User: The target is a CYTH domain-containing protein from Candidatus Saccharibacteria bacterium.
Target sequence: MNKETEIELTFLAAELPKEIKASAPLCIVDTYIPEKHDFSPLRIRKRGNVHELTRKMPIKKDDYSAHEEITIPLEEDVYIDMLRLSKKSVTKDRYVVKIDDYYAHVDVFKERLQGLVLIEFEFKSKEEIDGFEVPNSCLVDVTQDRTILGGQIAGKRYEDIEPWLKSKGYKKL
Starting binder sequence: MDLEEYLSMAFKMAEDVLDFVVEYIEDNDDDDDDDDEDIEEVFRLAFRLLRILFRLVVEFAEEERRRRRRRRR

Predicted starting complex, target first:
């Protein structure tokens, strides 16, 4: 069982970052539990051949830039059984790259959410955010927008969030 | 990390697993038909998850005990 503090900023992509061309993606399937639409604190994840259960909670209420994550490994049969509990899922290809000296996750969504690309930057501390210079491949900071949270978009189609995306100036990638 | 912190992590996860079970039952409590078999499966799955958490805590406690013995030498 592992505990991590994630400090990150999330952006809608203006374009696919060129840095992903030299990187192989990791296919990620996330399923959020419970299936109810307001809040799903539990996530089961398939990441290659790895299966995990994660509890993800904001450290401070209404600040989605910092989360406490508690993760346990799952055996594949437990993961499969848990998939029956929720249809609130999302599939994405994650590229782990370096953009302008920042480590980033470029998440290219697949299937029902095809066309959505998010860029996430991880930081060791909140102080590192003060010096952050937004790379040109980023369109707009959406870190505090509940609409884009994994548990909120899981189970949705691109068309379901398209009005919000357009309101942010996002062009389907 | 010490054992108290590790137990706190296990309790946080266990609470959300149990809360999930309660919410599943409340959301599916319309009939006494096939829902009883589905409810049983959710309880069985929750029990398996709690056993995983318990095993992880025991393994952590055993590793801490081994680390203390190494430091005393």
């Amino acid at each position: 069982m592992n505990k991590e503090t994630e400090i990150e900023l999330t952006f809608l992509a203006a374009e696919l970052p060129k840095e992903i061309k030299a990187s192989a993606p990791l296919c990620i399937v996330d399923t959020y539990i419970p299936e109810k639409h307001d809040f799903s604190p539990l996530r089961i994840r398939k990441r290659g051949n790895v299966h995990e259960l994660t509890r993800k909670m904001p450290i401070k209420k209404d600040d989605y830039s910092a989360h406490e994550e508690i993760t346990i490994p799952l055996e594949e049969d437990v993961y499969i059984d848990m998939l029956r509990l929720s249809k609130k899922s999302v599939t994405k290809d994650r590229y782990v790259v370096k953009i302008d000296d920042y480590y980033a996750h470029v998440d290219v969504f697949k299937e029902r959410l095809q066309g959505l690309v998010l860029i996430e930057f991880e930081f060791k501390s909140k102080e590192e955010i003060d010096g952050f210079e937004v790379p040109n491949s980023c369109l707009v900071d959406v870190t505090q927008d509940r609409t884009i949270l994994g548990g909120q978009i899981a189970g949705k189609r691109y068309e379901d969030i398209e009005p919000w995306l357009k309101s942010k100036g996002y062009k389907k990638l | 990390m010490d054992l108290e912190e590790y137990l706190s992590m296990a309790f946080k996860m266990a609470e959300d697993v149990l809360d999930f079970v309660v919410e599943y039952i409340e959301d599916n409590d319309d009939d006494d038909d096939d829902d009883d078999e589905d409810i049983e499966e959710v309880f069985r799955l929750a029990f398996r998850l709690l056993r995983i958490l318990f095993r992880l805590v025991v393994e952590f406690a055993e590793e801490e005990r081994r680390r203390r013995r190494r430091r005393r030498r």
Everything said here about structure and binding comes from computation, not from experiment. The first step is A10M/I52T. Ala10, on the binder's helix 1, only grazes the target's Met1, and Ile52, on helix 2, lies loosely against the target's Ile72, Pro73 and Leu74. If you have time, could you check whether this pair gives the target a stronger partner than the starting sequence?

Advisor: No, a weaker one is predicted, so the starting sequence remains the parent sequence. The model finds no reliable placement for the changed binder, so there are no new contacts to read. Threonine is more polar than isoleucine, which may suit the greasy surroundings of Ile72 less well, but the two changes come together and the loss can't be assigned to either.

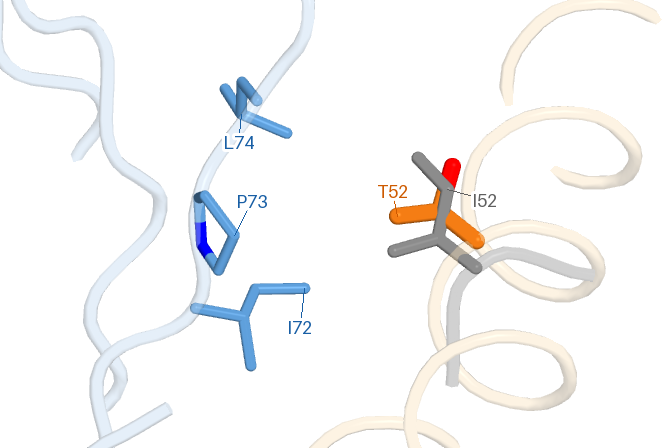
Close-up of I52T, with the old side chain in gray, the new one in orange and the target's Ile72, Pro73 and Leu74 in blue. These views use one predicted model apiece and draw its polar contacts as dashes; the text counts only contacts that most of the models share.

User: Next is M9A/L49I. Met9, on helix 1, lies against the target's Met1, Asn2, Lys3 and Ile70. Leu49, on helix 2, packs against the target's Leu53 and Met82. Would you expect this pair to help the binder engage the target?

Advisor: Yes, it is predicted to help, and both changes are carried forward. Ala9 still touches the target's Met1 and Ile70 but gives up Asn2 and Lys3, while Ile49 keeps both of Leu49's partners. Nearby, the binder's own Met1 now rests on the target's Lys3, and the binder's Met13 reaches Thr54. Perhaps the smaller side chain at 9 leaves its neighbors room to settle, but the pair doesn't show which change matters.

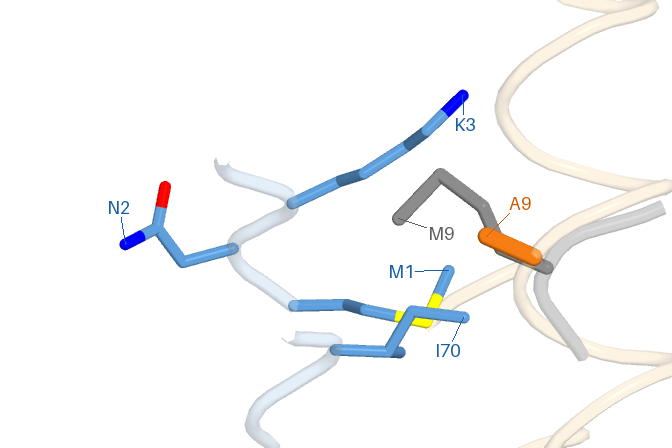
Close-up of M9A, with the target's Met1, Asn2, Lys3 and Ile70.

User: On that new parent sequence, the step is L56M. Leu56, on helix 2, packs against the target's Met1 and Ile72. Does this change strengthen the binding of the binder to the target?

Advisor: No, binding is predicted to get weaker, and Leu56 stays. Met56 holds on to the target's Met1 and Ile72 and even adds Pro73. Both side chains are greasy and similar in size, so the contacts don't explain the loss.

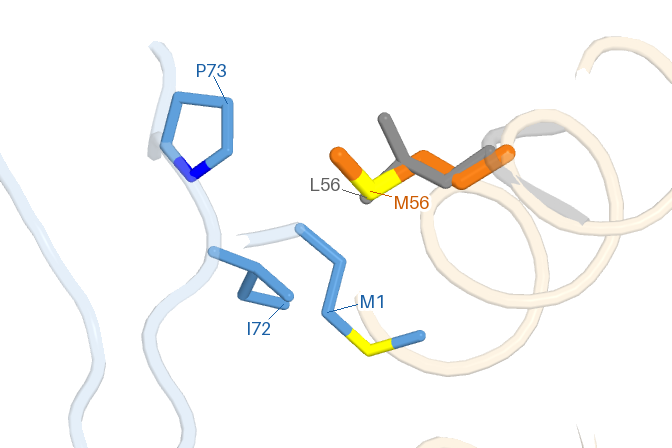
Close-up of L56M, with the target's Met1, Ile72 and Pro73.

User: Now E23L/L45S. Glu23, on helix 1, sits loosely by the target's Pro34 and His37. Leu45, on helix 2, packs against the target's Asp81, Met82 and Leu85. Is the result a stronger partner for the target than the parent sequence?

Advisor: No, a far weaker one is predicted, and the parent sequence stands. The model can't place this variant with any confidence, so its contacts can't be compared. One change adds a greasy side chain and the other removes one, and nothing here separates their effects.

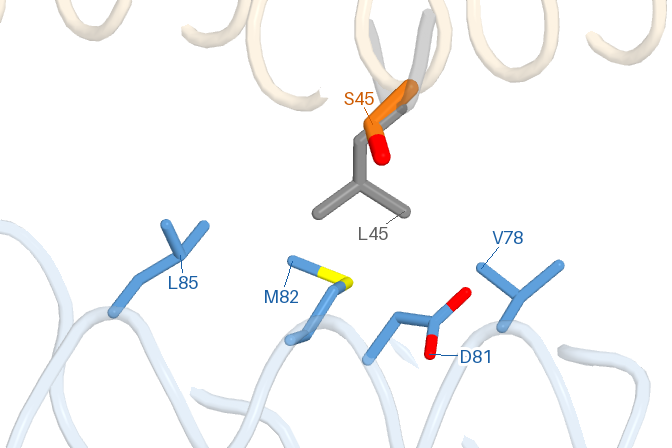
Close-up of L45S, the variant laid onto the earlier design's pose, with the target's Val78, Asp81, Met82 and Leu85.

User: The next step is D16S/R71L. Asp16, on helix 1, forms a salt bridge with the target's Arg55 and also touches Pro41 and Leu42. Arg71, near the end of helix 2, has no lasting contact with the target. Would you expect this pair to help the binder engage the target?

Advisor: Yes, it is expected to help, and both changes join the parent sequence. Ser16 replaces the salt bridge with a hydrogen bond to the target's Arg55 and stays against Leu42, though it loses Pro41. Leu71 is as free of the target as Arg71 was. Losing a salt bridge doesn't obviously favor binding, so the contacts leave the gain unexplained, and it belongs to the pair rather than to either change.

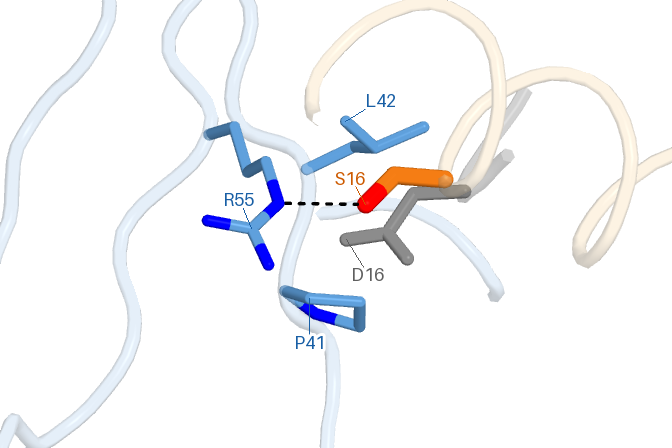
Close-up of D16S, with the target's Pro41, Leu42 and Arg55.

User: From there, the step is E41I. Glu41, on helix 2, makes a salt bridge with the target's Arg84. Does this change strengthen the binding of the binder to the target?

Advisor: Yes, it is predicted to strengthen binding, and Ile41 is carried forward. The salt bridge is gone, and Ile41 itself only brushes Arg84. Its neighbors do more: the binder's Val42 now packs on the target's Leu85, and Leu45 reaches Val78. A likely reading is that extra greasy contact here outweighs the lost charge pair. As the only change in this step, E41I gets the credit.

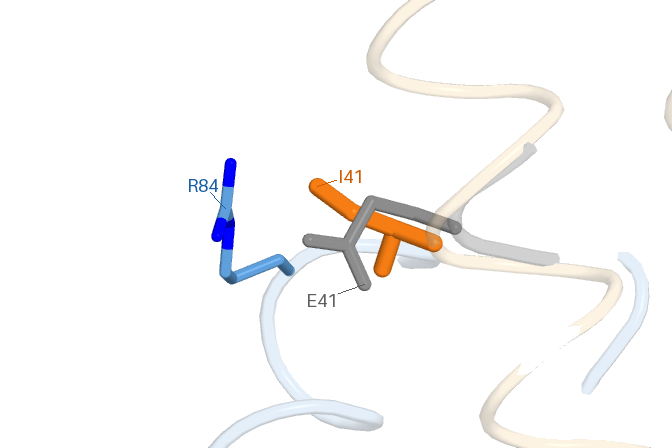
Close-up of E41I, with the target's Arg84.

User: The next step is I49Y/L56M. Ile49 packs against the target's Leu53 and Met82, and Leu56 against the target's Met1 and Ile72, both from helix 2. Could this pair make a stronger partner than the parent sequence?

Advisor: No, a far weaker one is predicted, and neither change is kept. No trustworthy placement comes out of the model, so the new contacts are unknown. Tyrosine is much bulkier than isoleucine and may not fit between Leu53 and Met82. L56M was already predicted to weaken binding alone, on an earlier parent sequence, so the shares can't be divided.

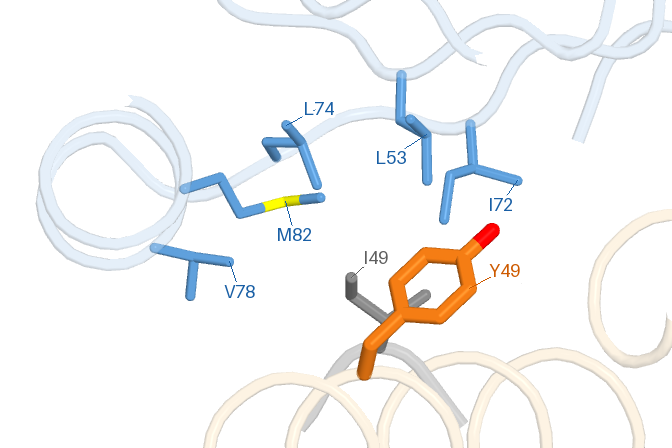
Close-up of I49Y, with the target's Leu53, Ile72, Leu74, Val78 and Met82.

User: Now S8D/D38K. Ser8, on helix 1, has no lasting contact with the target, and Asp38, on helix 2, sits loosely by the target's Arg84. Would you expect this pair to help the binder engage the target?

Advisor: No, predicted engagement is about the same, and the parent sequence is kept. Asp8 comes loosely near the target's Lys3, while Lys38 touches nothing steadily. Elsewhere, Val42 loses Leu85, Leu45 loses Val78, and Arg48 trades its salt bridge with the target's Glu75 for one with Asp81. The small effect may reflect how little either position held the target to begin with.

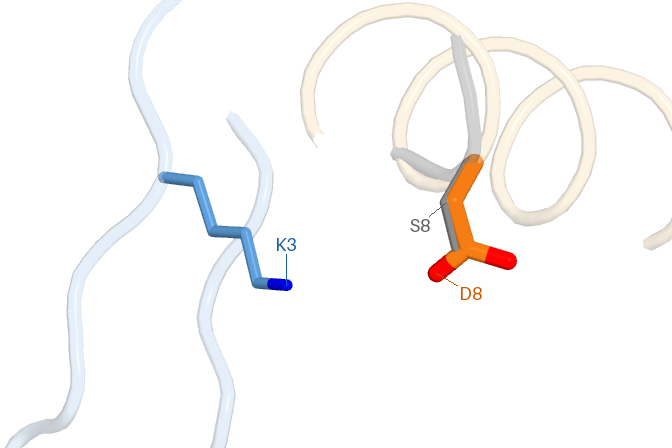
Close-up of S8D, with the target's Lys3.

User: The next step is N28H/L56F. Asn28, on helix 1, lies loosely by the target's Lys36, and Leu56 packs against the target's Met1 and Ile72. Does this pair strengthen the binding of the binder to the target?

Advisor: No, binding is predicted to get much weaker, so Asn28 and Leu56 remain. His28 has no steady contact. Phe56 keeps the target's Met1 and Ile72 and gains Pro73, but the binder's Met13 loses Ile72 and Asp27 loses its hydrogen bond to His37. The larger aromatic ring at 56 may disturb the packing around Ile72, though the pairing with N28H leaves that unproven.

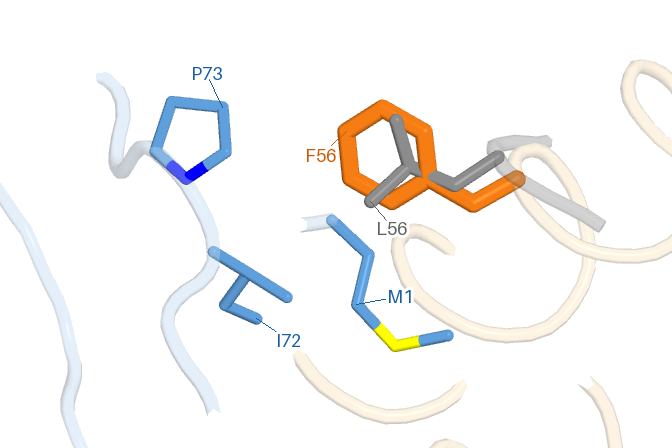
Close-up of L56F, with the target's Met1, Ile72 and Pro73.

User: A single change follows, A9R. Ala9, on helix 1, packs against the target's Met1 and Ile70. If you have time, could you check whether arginine here gives the target a stronger partner?

Advisor: No, a weaker one is predicted, and Ala9 stays. Arg9 still touches Met1 and Ile70 and now also lies against the target's Lys3, which carries the same positive charge. Repulsion between the two is the likely problem. The binder's Met1 also leaves Lys3, Lys12 no longer packs on Glu68, and Glu23 drops His37.

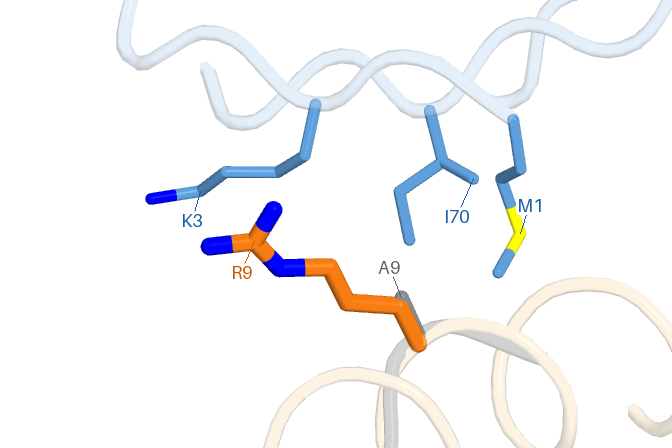
Close-up of A9R, with the target's Met1, Lys3 and Ile70.

User: Now K12D/D27Y, both on helix 1. Lys12 forms a salt bridge with the target's Glu68, packs on Arg55, Glu68 and Ile70, and makes a hydrogen bond to Arg55 through its backbone; it also sits near Lys3, a like charge. Asp27 hydrogen-bonds to the target's His37. Would you expect this pair to help the binder engage the target?

Advisor: No, engagement is predicted to be roughly unchanged, and the pair isn't adopted. Asp12 keeps the backbone hydrogen bond and its packing on Arg55, but its negative charge now sits near Glu68. Tyr27 only grazes Lys36, and Glu23 loses His37. From these contacts one would expect a loss, so they don't explain the even result; opposing effects within the pair could be hidden.

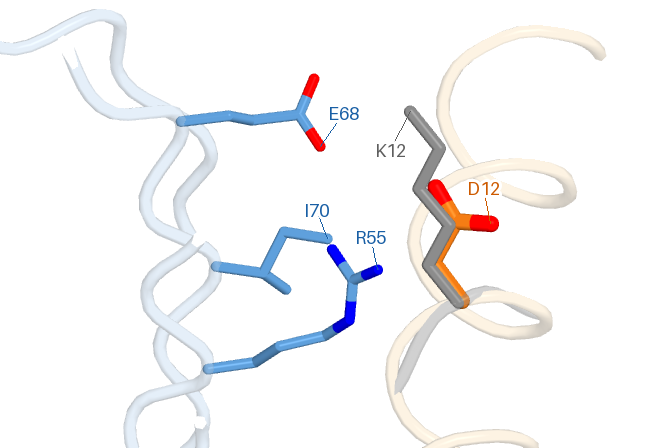
Close-up of K12D, with the target's Arg55, Glu68 and Ile70.

User: The next step is Y6F. Tyr6, on helix 1, packs on the target's Met1 and hydrogen-bonds to that residue's backbone. Does this change strengthen the binding of the binder to the target?

Advisor: No, binding is predicted to get weaker, and Tyr6 stays. Phe6 still packs on Met1, but it has no hydroxyl group and the hydrogen bond is gone. That loss is the likely cause, since the ring is otherwise the same. A new salt bridge between the binder's Glu5 and the target's Lys3 doesn't make up for it.

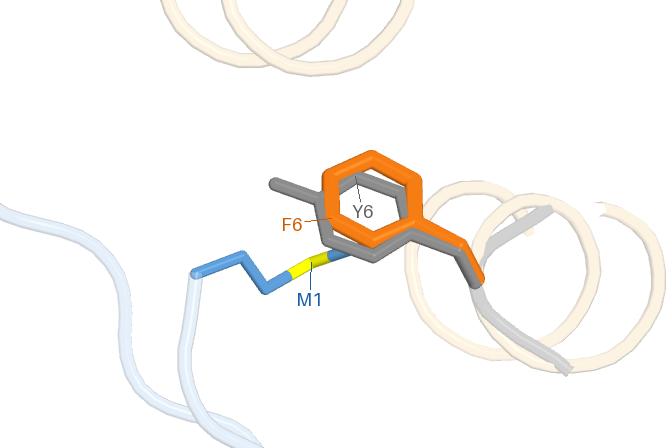
Close-up of Y6F, with the target's Met1.

User: Now E23L alone. In the current parent sequence, Glu23 packs against the target's His37. Is the leucine version a stronger partner for the target?

Advisor: No, an equivalent one is predicted, and the parent sequence is unchanged. Leu23 keeps His37 and adds Pro34. The extra greasy contact may simply balance the loss of a charged side chain.

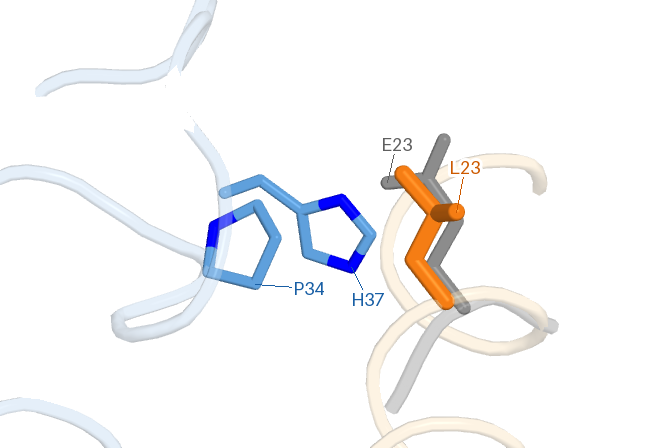
Close-up of E23L, with the target's Pro34 and His37.

User: Next, S8D alone. Ser8 still has no lasting contact with the target. Would you expect aspartate to help the binder engage it?

Advisor: No, engagement seems about the same in the predictions, and Ser8 is retained. Asp8 comes only loosely near the target's Lys3. The charges are opposite, but the contact is probably too slight to count for much.

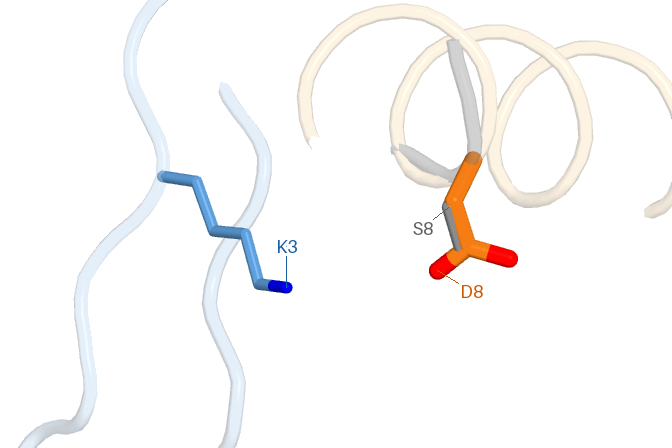
Close-up of S8D as a single change, with the target's Lys3.

User: E23L/L45S comes up again, this time on a parent sequence that carries Ser16, Ile41 and Leu71. Glu23 packs on the target's His37, and Leu45 on Val78, Asp81, Met82 and Leu85. Does the pair strengthen binding now?

Advisor: No, binding is predicted to stay about the same, and the pair isn't taken up. Ser45 keeps only Met82, while Leu23 touches Pro34 and His37. Ile41 now packs on the target's Asp81, Arg84 and Leu85, which may cover for the missing leucine. On the earlier parent sequence, with Glu41, the same pair was predicted to be far worse, so the outcome depends on the surrounding sequence.

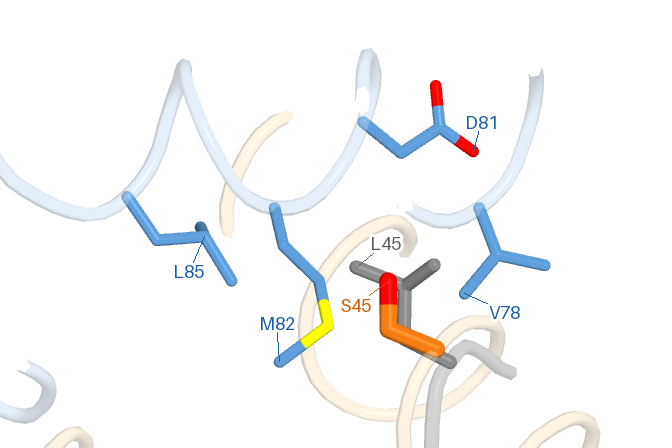
Close-up of L45S on the later parent sequence, with the target's Val78, Asp81, Met82 and Leu85.

User: Now D38K alone. Asp38, on helix 2, lies loosely by the target's Arg84. Could lysine here make a stronger partner than the parent sequence?

Advisor: No, an equivalent one is predicted, and Asp38 stays. Lys38 has no steady contact with the target. Asp38 had only a loose one, so there was probably little to lose.

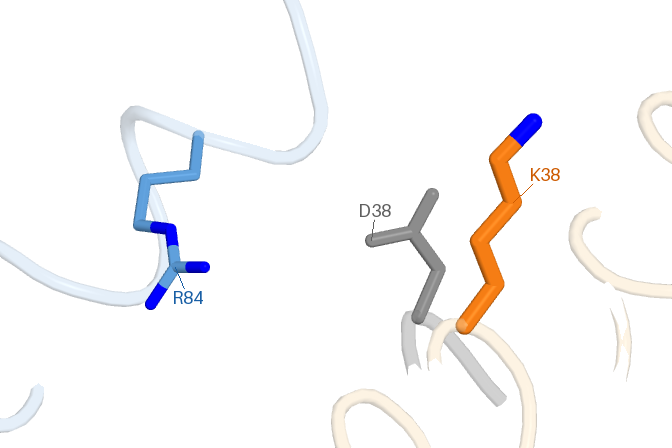
Close-up of D38K, with the target's Arg84.

User: The next step is K12R/E23T. Lys12 has the contacts described before, including the salt bridge with the target's Glu68, and Glu23 packs on the target's His37. Would you expect this pair to help the binder engage the target?

Advisor: No, predicted engagement is about the same, and the parent sequence stands. Arg12 keeps the salt bridge, the backbone hydrogen bond to Arg55 and the packing on Arg55 and Ile70, with like charges near it at Lys3 and Arg55. Thr23 touches Pro34 and His37. Arginine and lysine carry the same charge, which probably explains why so little shifts at 12.

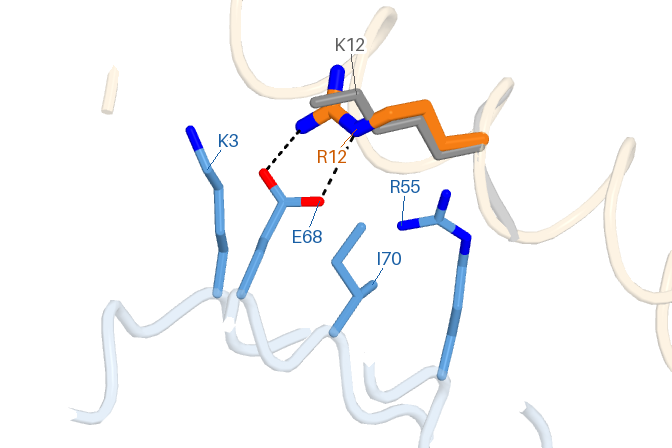
Close-up of K12R, with the target's Lys3, Arg55, Glu68 and Ile70.

User: Which sequence comes out best overall?

Advisor: The one reached with E41I. It differs from the starting sequence by M9A, D16S, E41I, L49I and R71L, and it is predicted to bind far better than that start.
Best binder sequence: MDLEEYLSAAFKMAESVLDFVVEYIEDNDDDDDDDDEDIEIVFRLAFRILRILFRLVVEFAEEERRRRRRLRR

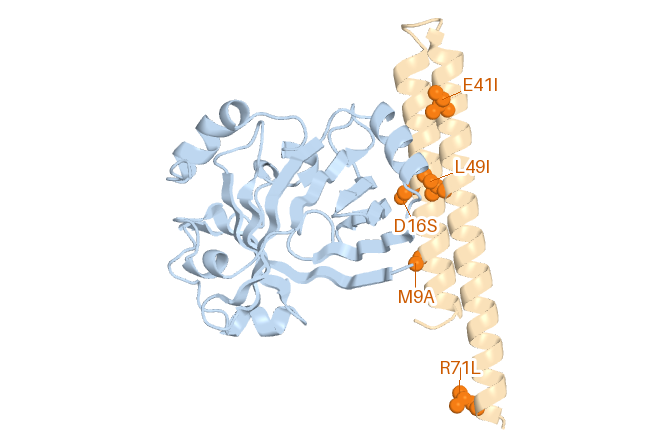
The whole complex, target in pale blue and binder in pale orange, with the side chains that differ from the start as orange spheres.

User: So what does this target want from a binder?

Advisor: The predictions favor two helices with a greasy face. Met13, Phe20, Ile49, Leu53 and Leu56 pack against the target's Ile33, Leu53, Ile70, Ile72, Met82 and Leu85; Met13, Phe20 and Leu53 were never varied, so their importance is read from contacts alone. Position 56 favors leucine: methionine alone is predicted to be worse, and phenylalanine much worse, though only alongside N28H. Position 49 accepts isoleucine, while tyrosine appears only in a pair with a large predicted loss.

Around the target's Met1 and Lys3, Tyr6 should keep its hydroxyl. Position 9 seems to suit a small, neutral side chain, and arginine beside Lys3 is best avoided. Alanine's own benefit is uncertain, because it arrived with L49I, just as Ser16 arrived with R71L.

Near Arg84 and Leu85, isoleucine at 41 is favored over glutamate, even at the cost of a salt bridge. Leucine at 45 makes broad contact, but serine's effect varies with the rest of the sequence and was only tried with E23L. Arg48 faces the acidic Glu75 and Asp77, a sensible charge match that remains untested.

Positions 8, 23 and 38 look tolerant. So does 12, though only in pairs. Changes there are predicted to matter less than protecting the greasy core and Tyr6's hydrogen bond.